# A minibinder for a cyclic nucleotide-binding domain protein from Fusobacteriaceae

A phenylalanine stands out from a largely hydrophobic helical face of the target, a cyclic nucleotide-binding domain-containing protein from Fusobacteriaceae. A 66-residue minibinder lays its first and third helices along that face. Every structure and binding outcome here comes from computational prediction, with nothing measured experimentally.

Target sequence: MNMIFLNKNDRHYLDGKFYIIKKGKIISRDILENGKILTYENYLTSGEIIGNFFSFLTLKDIYIPDIDIEVEALEDDTVLEEFNFNSNILTDDNFISKIITHLAKKTLIKFFYQLYDTQGYILSILKLYNNDTGFISKKEINYENFNISKSQFYLVLSKLKKEKYILDDSDGIYLNLKKIDTYLSSL

Starting binder: SDSPLEELLDVVARILKRQGDESKLRELEFQAQKLDDAIERLKTGSSEEAIPELFDAYYRITMLVN

The two are predicted to dock like this:
């Protein structure tokens, strides 16, 4: 079966396969063995490849925790096509750079949890989601992606707003990156 | 900093410094150099050997804190 068709809010488990987005937009969630959910991007759109890139490490007889990936379509008429790797794509330095970046982001979240207090952890994740503008849209702020309780997440977020690490806007939040970097460097 | 990979190396270094493990910090420096060398070889088009070296160095770096 080569194509998957999704309407807005439809969900699909990748079941160990890779897909390329032909049309539409999705959000991709990693579901770890302990039930924790991680995400790394606002959304993914046509031309992008989704799948468990940690599987490349498994090819070297390396133990990697089992990871399920669930995608959610953000638009009607979202189309995914099963993607099969070949030797030509695996020698493309641009593609390999994307794999390493993807793996590094996932590994960083694990280590932020180990390295920082709750405030530092949340700020680090927000900073990682922030592309270039210091802005994170309301759609991208989901307490589940921070692997903490809803009440704890919003309590800390309220404190961050009060202390001017972040500023509310109608569509999301703005990060005070200089203040955040100073705090993180002090830990 | 500029990239998630660079930030990962910094975070690993900070964890290892907290542990006080000088042997692992020297290993991190060695593996980080191998990673940089492999990335440079990818930029110059010598990808066949560089890719295994890249993933090996990456793996060994992540194992320092596990």
């Amino acid at each position: 079966m080569n194509m998957i068709f999704l309407n807005k809010n439809d969900r699909h488990y990748l079941d160990g396969k890779f897909y390329i987005i032909k049309k539409g937009k999705i959000i991709s969630r990693d579901i770890l063995e302990n039930g924790k959910i991680l995400t790394y991007e606002n959304y993914l759109t046509s031309g992008e490849i989704i799948g468990n890139f940690f599987s490349f490490l498994t090819l070297k007889d390396i133990y990697i925790p089992d990871i399920d990936i669930e995608v959610e379509a953000l638009e009607d008429d979202t189309v995914l096509e099963e993607f099969n790797f070949n030797s030509n794509i695996l020698t493309d330095d641009n593609f390999i750079s994307k794999i390493i970046t993807h793996l590094a982001k996932k590994t960083l979240i694990k280590f932020f949890y180990q390295l920082y207090d709750t405030q530092g952890y949340i700020l680090s994740i927000l900073k990682l989601y922030n592309n270039d503008t210091g802005f994170i849209s309301k759609k991208e702020i989901n307490y589940e992606n921070f692997n903490i309780s809803k009440s704890q997440f919003y309590l800390v977020l309220s404190k961050l707003k009060k202390e001017k690490y972040i500023l509310d806007d109608s569509d999301g939040i703005y990060l005070n990156l200089k203040k955040i970097d100073t705090y993180l460097s002090s830990l | 900093s500029d990239s998630p990979l660079e930030e990962l190396l910094d975070v690993v270094a900070r964890i290892l410094k907290r542990q006080g493990d000088e042997s692992k910090l020297r290993e991190l420096e060695f593996q980080a150099q191998k990673l940089d060398d492999a990335i440079e070889r990818l930029k110059t088009g010598s990808s066949e050997e560089a890719i295994p070296e890249l993933f090996d160095a990456y793996y060994r770096i992540t194992m320092l804190v596990n």

That phenylalanine is the target's F111, flanked by T107, L108 and L115, with I96 and I100 farther along the face. Each step alters the current lead, initially the starting binder, and is compared with it. Substituted positions always belong to the binder.

## The two contact helices

Step 1. What follows from I to V at position 51, in helix 3?

Result: Predicted binding is improved. Valine rests against the target's I96, as isoleucine did, and binder F55 gains contact with target F56. Removing a methyl group may let the helix settle more comfortably. V51 joins the current lead.

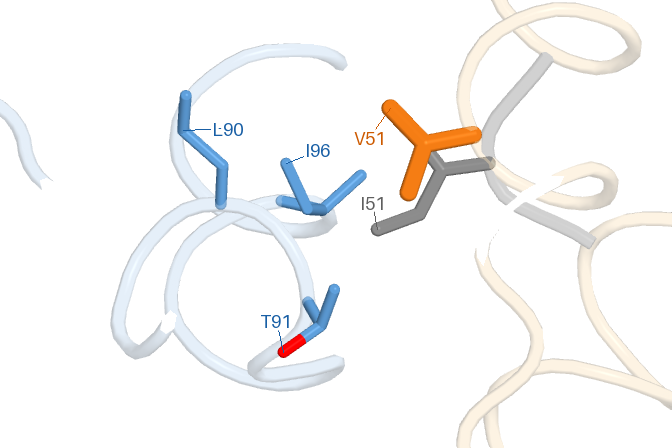
I to V at position 51 near target L90, T91 and I96, with the old side chain gray, the new one orange and target residues blue. In every panel, a dashed line is a polar contact in that particular model; the text goes by what most predictions agree on, which may be fewer bonds.

Step 2. How does L to I at position 8, in helix 1, fare?

Result: Predicted binding is sharply reduced, and the model finds no reliable complex. Leucine sits among the target's A104, T107, L108 and F111. Isoleucine is equally large but branches next to the backbone, which may spoil the fit.

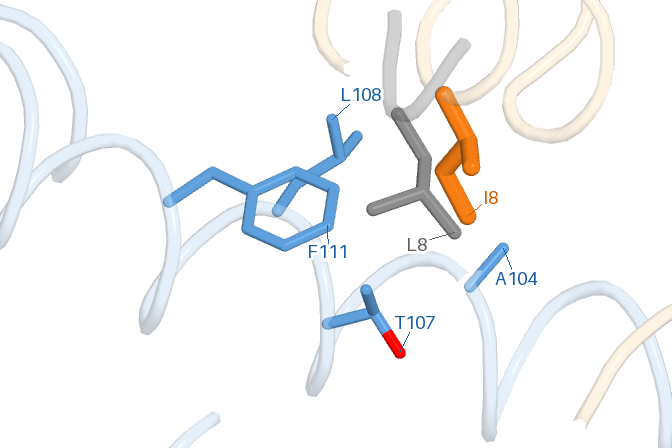
L to I at position 8, with target A104, T107, L108 and F111.

## The middle of helix 3

Step 3. What comes of D to T at position 56 together with Y to Q at position 58?

Result: The pair greatly reduces predicted binding. In the current lead, D56 touches target L59, while Y58 lies against target L103 and A104 and hydrogen-bonds to their backbone and to T107. The variant has no dependable pose, and this step cannot apportion the loss.

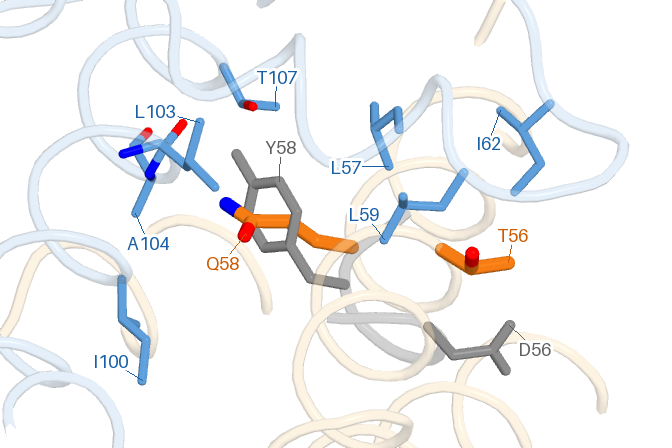
D to T at position 56 and Y to Q at position 58, with target L59, L103, A104 and T107.

Step 4. What is the effect of L to K at position 54?

Result: Predicted binding is much reduced, leaving the placement uncertain. Leucine covers the target's I100. Lysine probably brings a charge into a nonpolar patch, where shedding its water is costly.

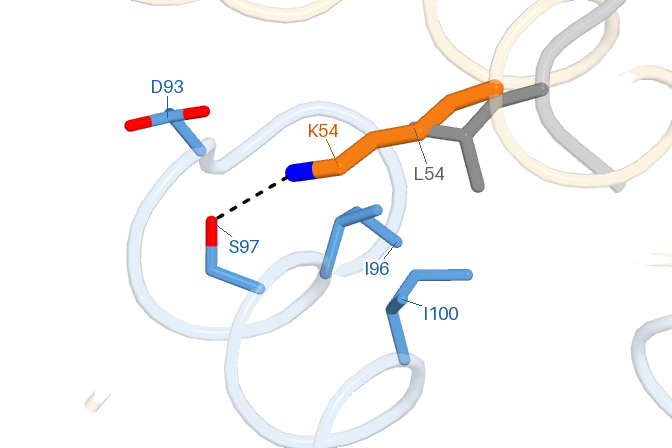
L to K at position 54, with target D93, I96, S97 and I100.

Step 5. How does Y to Q at position 58 behave alongside T to I at position 62?

Result: Again there is a large reduction in predicted binding, with no trustworthy pose. Binder T62 normally rests on target T107, one of the tyrosine's hydrogen-bond partners. Both substitutions alter that neighborhood, so their effects cannot be separated here.

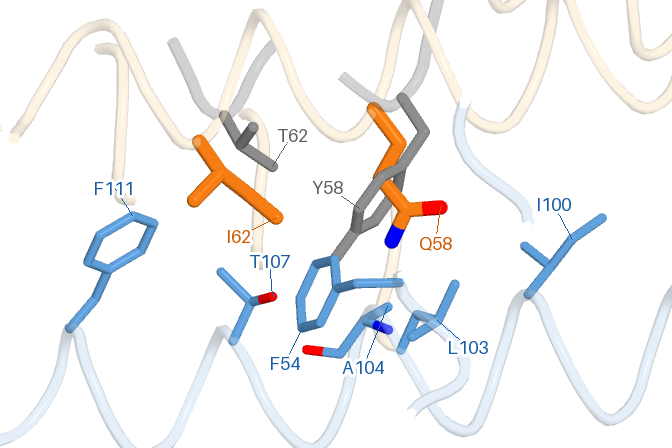
Y to Q at position 58 and T to I at position 62, with target L103, A104, T107 and F111.

Step 6. What does Y to Q at position 58 do alone?

Result: Predicted binding is heavily reduced, and the binder cannot be placed reliably. Glutamine can form hydrogen bonds, but it lacks the ring that covers target L103 and A104 and probably cannot reach the same partners. This substitution suffices to account for steps 3 and 5, leaving the substitutions at 56 and 62 unjudged.

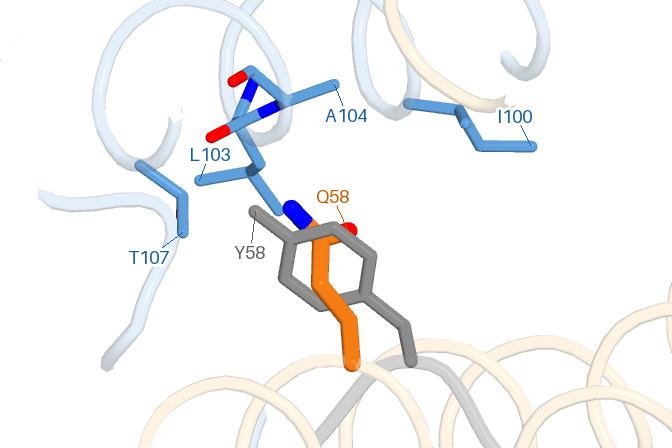
Y to Q at position 58, with target I100, L103, A104 and T107.

Step 7. What happens with Y to L at position 59?

Result: This time predicted binding is improved. In the current lead, the tyrosine touches L57, L59 and I62 of a target loop, and leucine keeps the first two. A smaller aliphatic side chain may nest better there, although the contacts alone do not explain the gain. The substitution is carried forward.

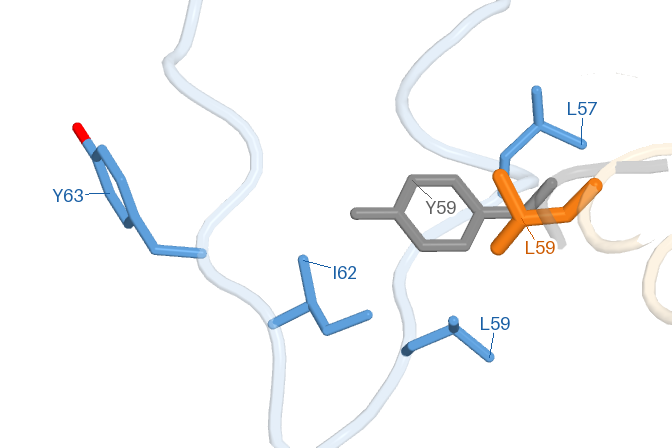
Y to L at position 59, with target L57, L59, I62 and Y63.

## Helix 1 and the loop before helix 3

Step 8. How does L to R at position 5, early in helix 1, turn out?

Result: Predicted binding is severely reduced, with no settled pose. Like binder L54, L5 leans on the target's I100. A long, charged arginine is probably a poor cover for that hydrocarbon surface.

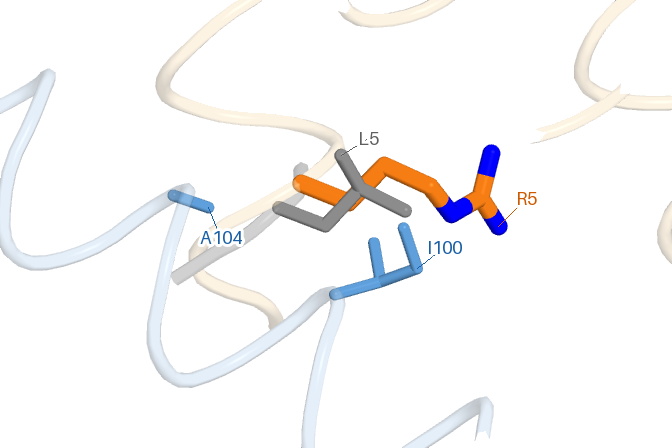
L to R at position 5, with target I100 and A104.

Step 9. What follows from V to A at position 12 with S to P at position 46, in the loop?

Result: Together they improve predicted binding. Valine only grazed target F111, whereas alanine sits against it. Proline brushes target T91, where serine had no consistent contact. Binder E7 also gains target F112, while binder L42 loses target D93. Alanine may allow a closer approach and proline may stiffen the loop, but neither is tested alone. Both enter the current lead.

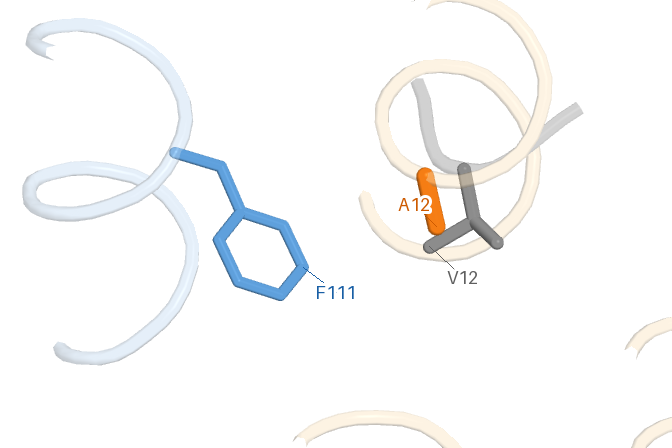
V to A at position 12, with target F111.

Step 10. What is the effect of L to I at position 5?

Result: Predicted binding is reduced. Isoleucine still meets target I100, and binder Y58 now reaches it too, so the contacts give no clear cause. Leucine's shape, or its greater preference for helices, may matter. L5 stays.

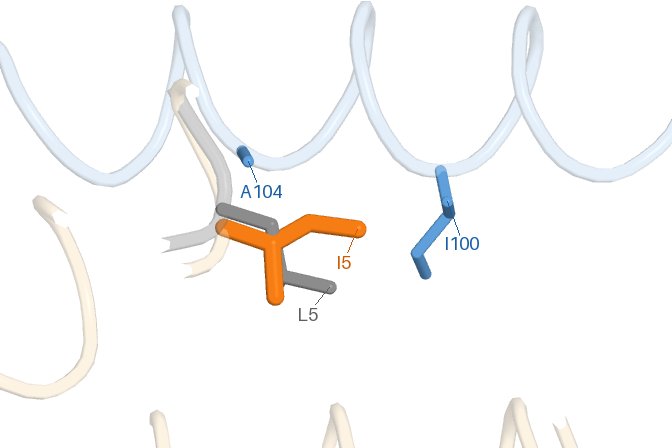
L to I at position 5, with target I100 and A104.

Step 11. What comes of L to M at position 8 with R to Q at position 14?

Result: Predicted binding is essentially unchanged. Methionine keeps leucine's contacts with target T107, L108 and F111. Glutamine still touches target L115 but gives up arginine's hydrogen bonds to Y116 and the backbone of L184 and L187. Binder E7 and V11 lose target F112, and binder T62 loses target T107. Those links seem dispensable here, though one substitution could be offsetting the other. Neither is kept.

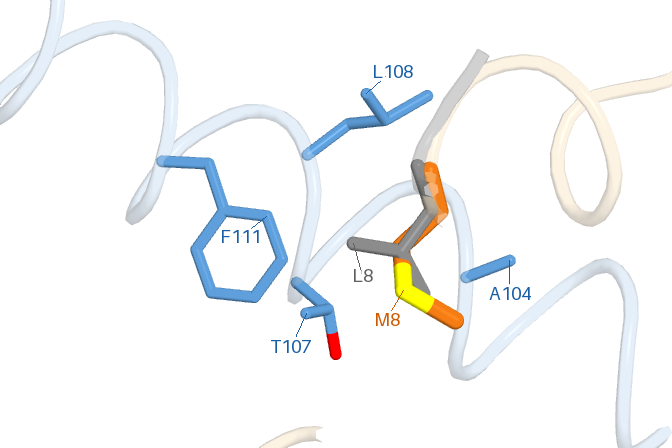
L to M at position 8, with target A104, T107, L108 and F111.

## Around the target's I96 and I100

Step 12. How does L to T at position 42, in helix 2, fare?

Result: The substitution reduces predicted binding. Leucine reaches target I96, while the shorter, more polar threonine only skims T91 and D93. Binder F55 also trades target I96 for L103. Weaker coverage of I96 is a plausible cause, and L42 stays.

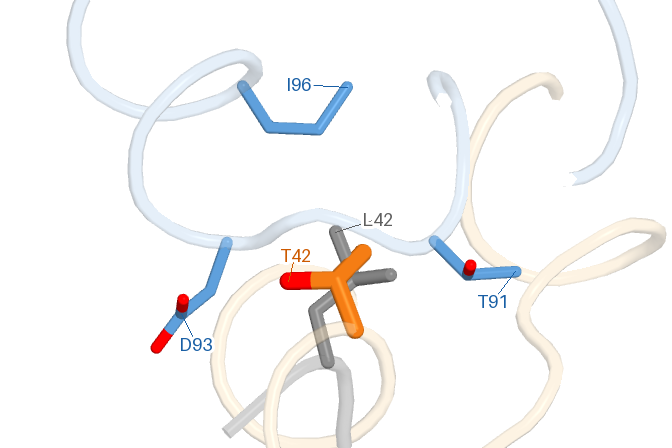
L to T at position 42, with target T91, D93 and I96.

Step 13. What happens with L to Q at position 5 and E to K at position 48, in the loop?

Result: Predicted binding is drastically reduced, and no credible pose emerges. L5 covers target I100, whereas E48 hardly reaches target T91. Given step 8, the polar residue at 5 is the likelier cause, but the charge reversal at 48 is not tested separately.

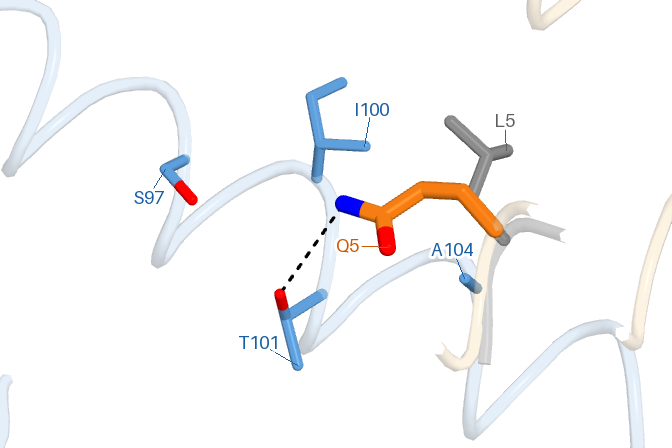
L to Q at position 5, with target S97, I100, T101 and A104.

Step 14. What does L to I at position 54 do?

Result: Predicted binding stays about level. Isoleucine keeps target I100 and adds I96, while binder L42 regains target D93. Set beside lysine in step 4, this suggests that nonpolar character matters more here than branching. The current lead keeps L54.

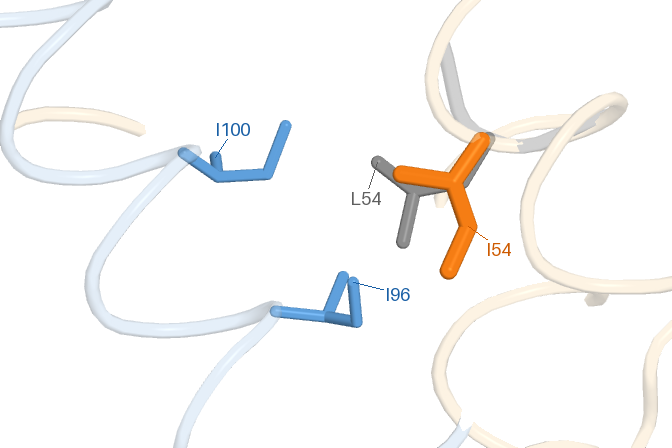
L to I at position 54, with target I96 and I100.

## The N-terminal turns of helix 1

Step 15. How does L to I at position 8 fare in the current lead, which has changed since step 2?

Result: Once more predicted binding is greatly reduced, without a reliable complex. Leucine here lies against target T107, L108 and F111. Since methionine was accommodated in step 11, albeit in a pair, branching beside the backbone is the likely difficulty.

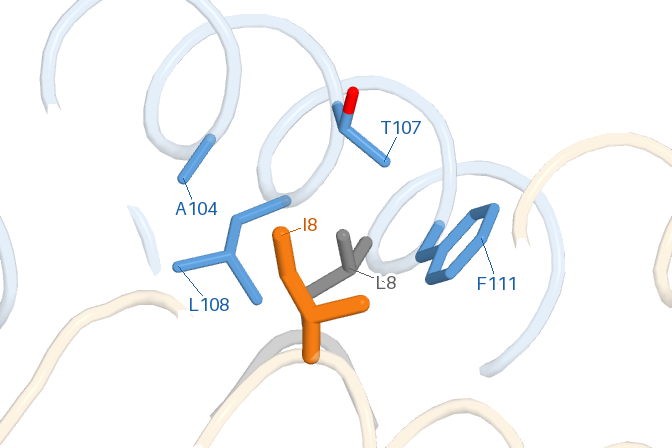
L to I at position 8, with target A104, T107, L108 and F111.

Step 16. What follows from L to S at position 5?

Result: Predicted binding is steeply reduced, and the pose is unresolved. Small, polar serine probably cannot cover target I100. Every variant with a polar or charged residue here fares far worse, while isoleucine costs less.

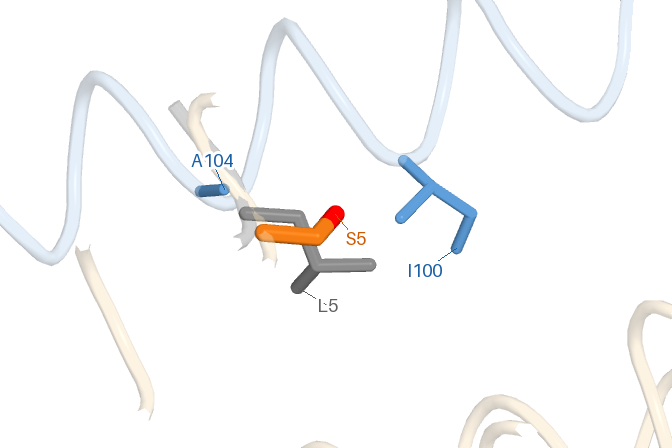
L to S at position 5, with target I100 and A104.

## The whole interface

The best design comes from step 9. It carries V to A at position 12, S to P at position 46, I to V at position 51 and Y to L at position 59. Its predicted binding is greatly improved over the start, and its interface is modelled with confidence.

Final binder: SDSPLEELLDVAARILKRQGDESKLRELEFQAQKLDDAIERLKTGPSEEAVPELFDAYLRITMLVN

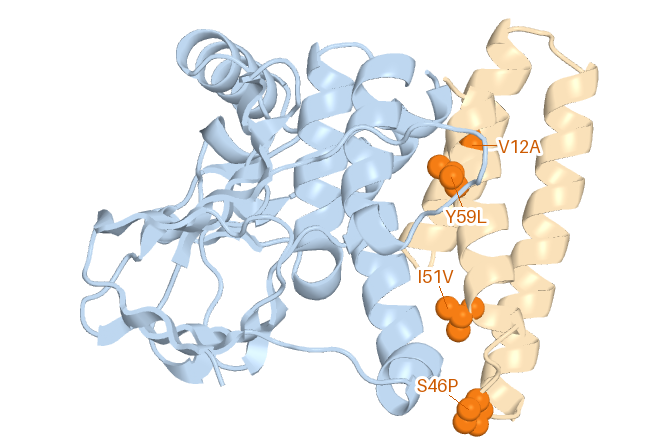
The final complex, with the target pale blue, the binder pale orange and side chains that differ from the start as orange spheres.

The predictions favor nonpolar coverage of the target's helical face. Over target I100, they prefer leucine at binder position 5 and leucine or isoleucine at 54. Against target T107, L108 and F111, position 8 suits leucine, and perhaps methionine. Tyrosine at 58 supplies both a ring and hydrogen bonds around target L103, A104 and T107, and leucine at 42 helps cover target I96.

Smaller hydrophobic residues are favored at 51 (valine) and 59 (leucine), while alanine at 12 and proline at 46 are supported only as a pair. The substitutions to avoid, by these predictions, are polar or charged residues at 5, lysine at 54, isoleucine at 8, glutamine at 58 and, less severely, isoleucine at 5 and threonine at 42.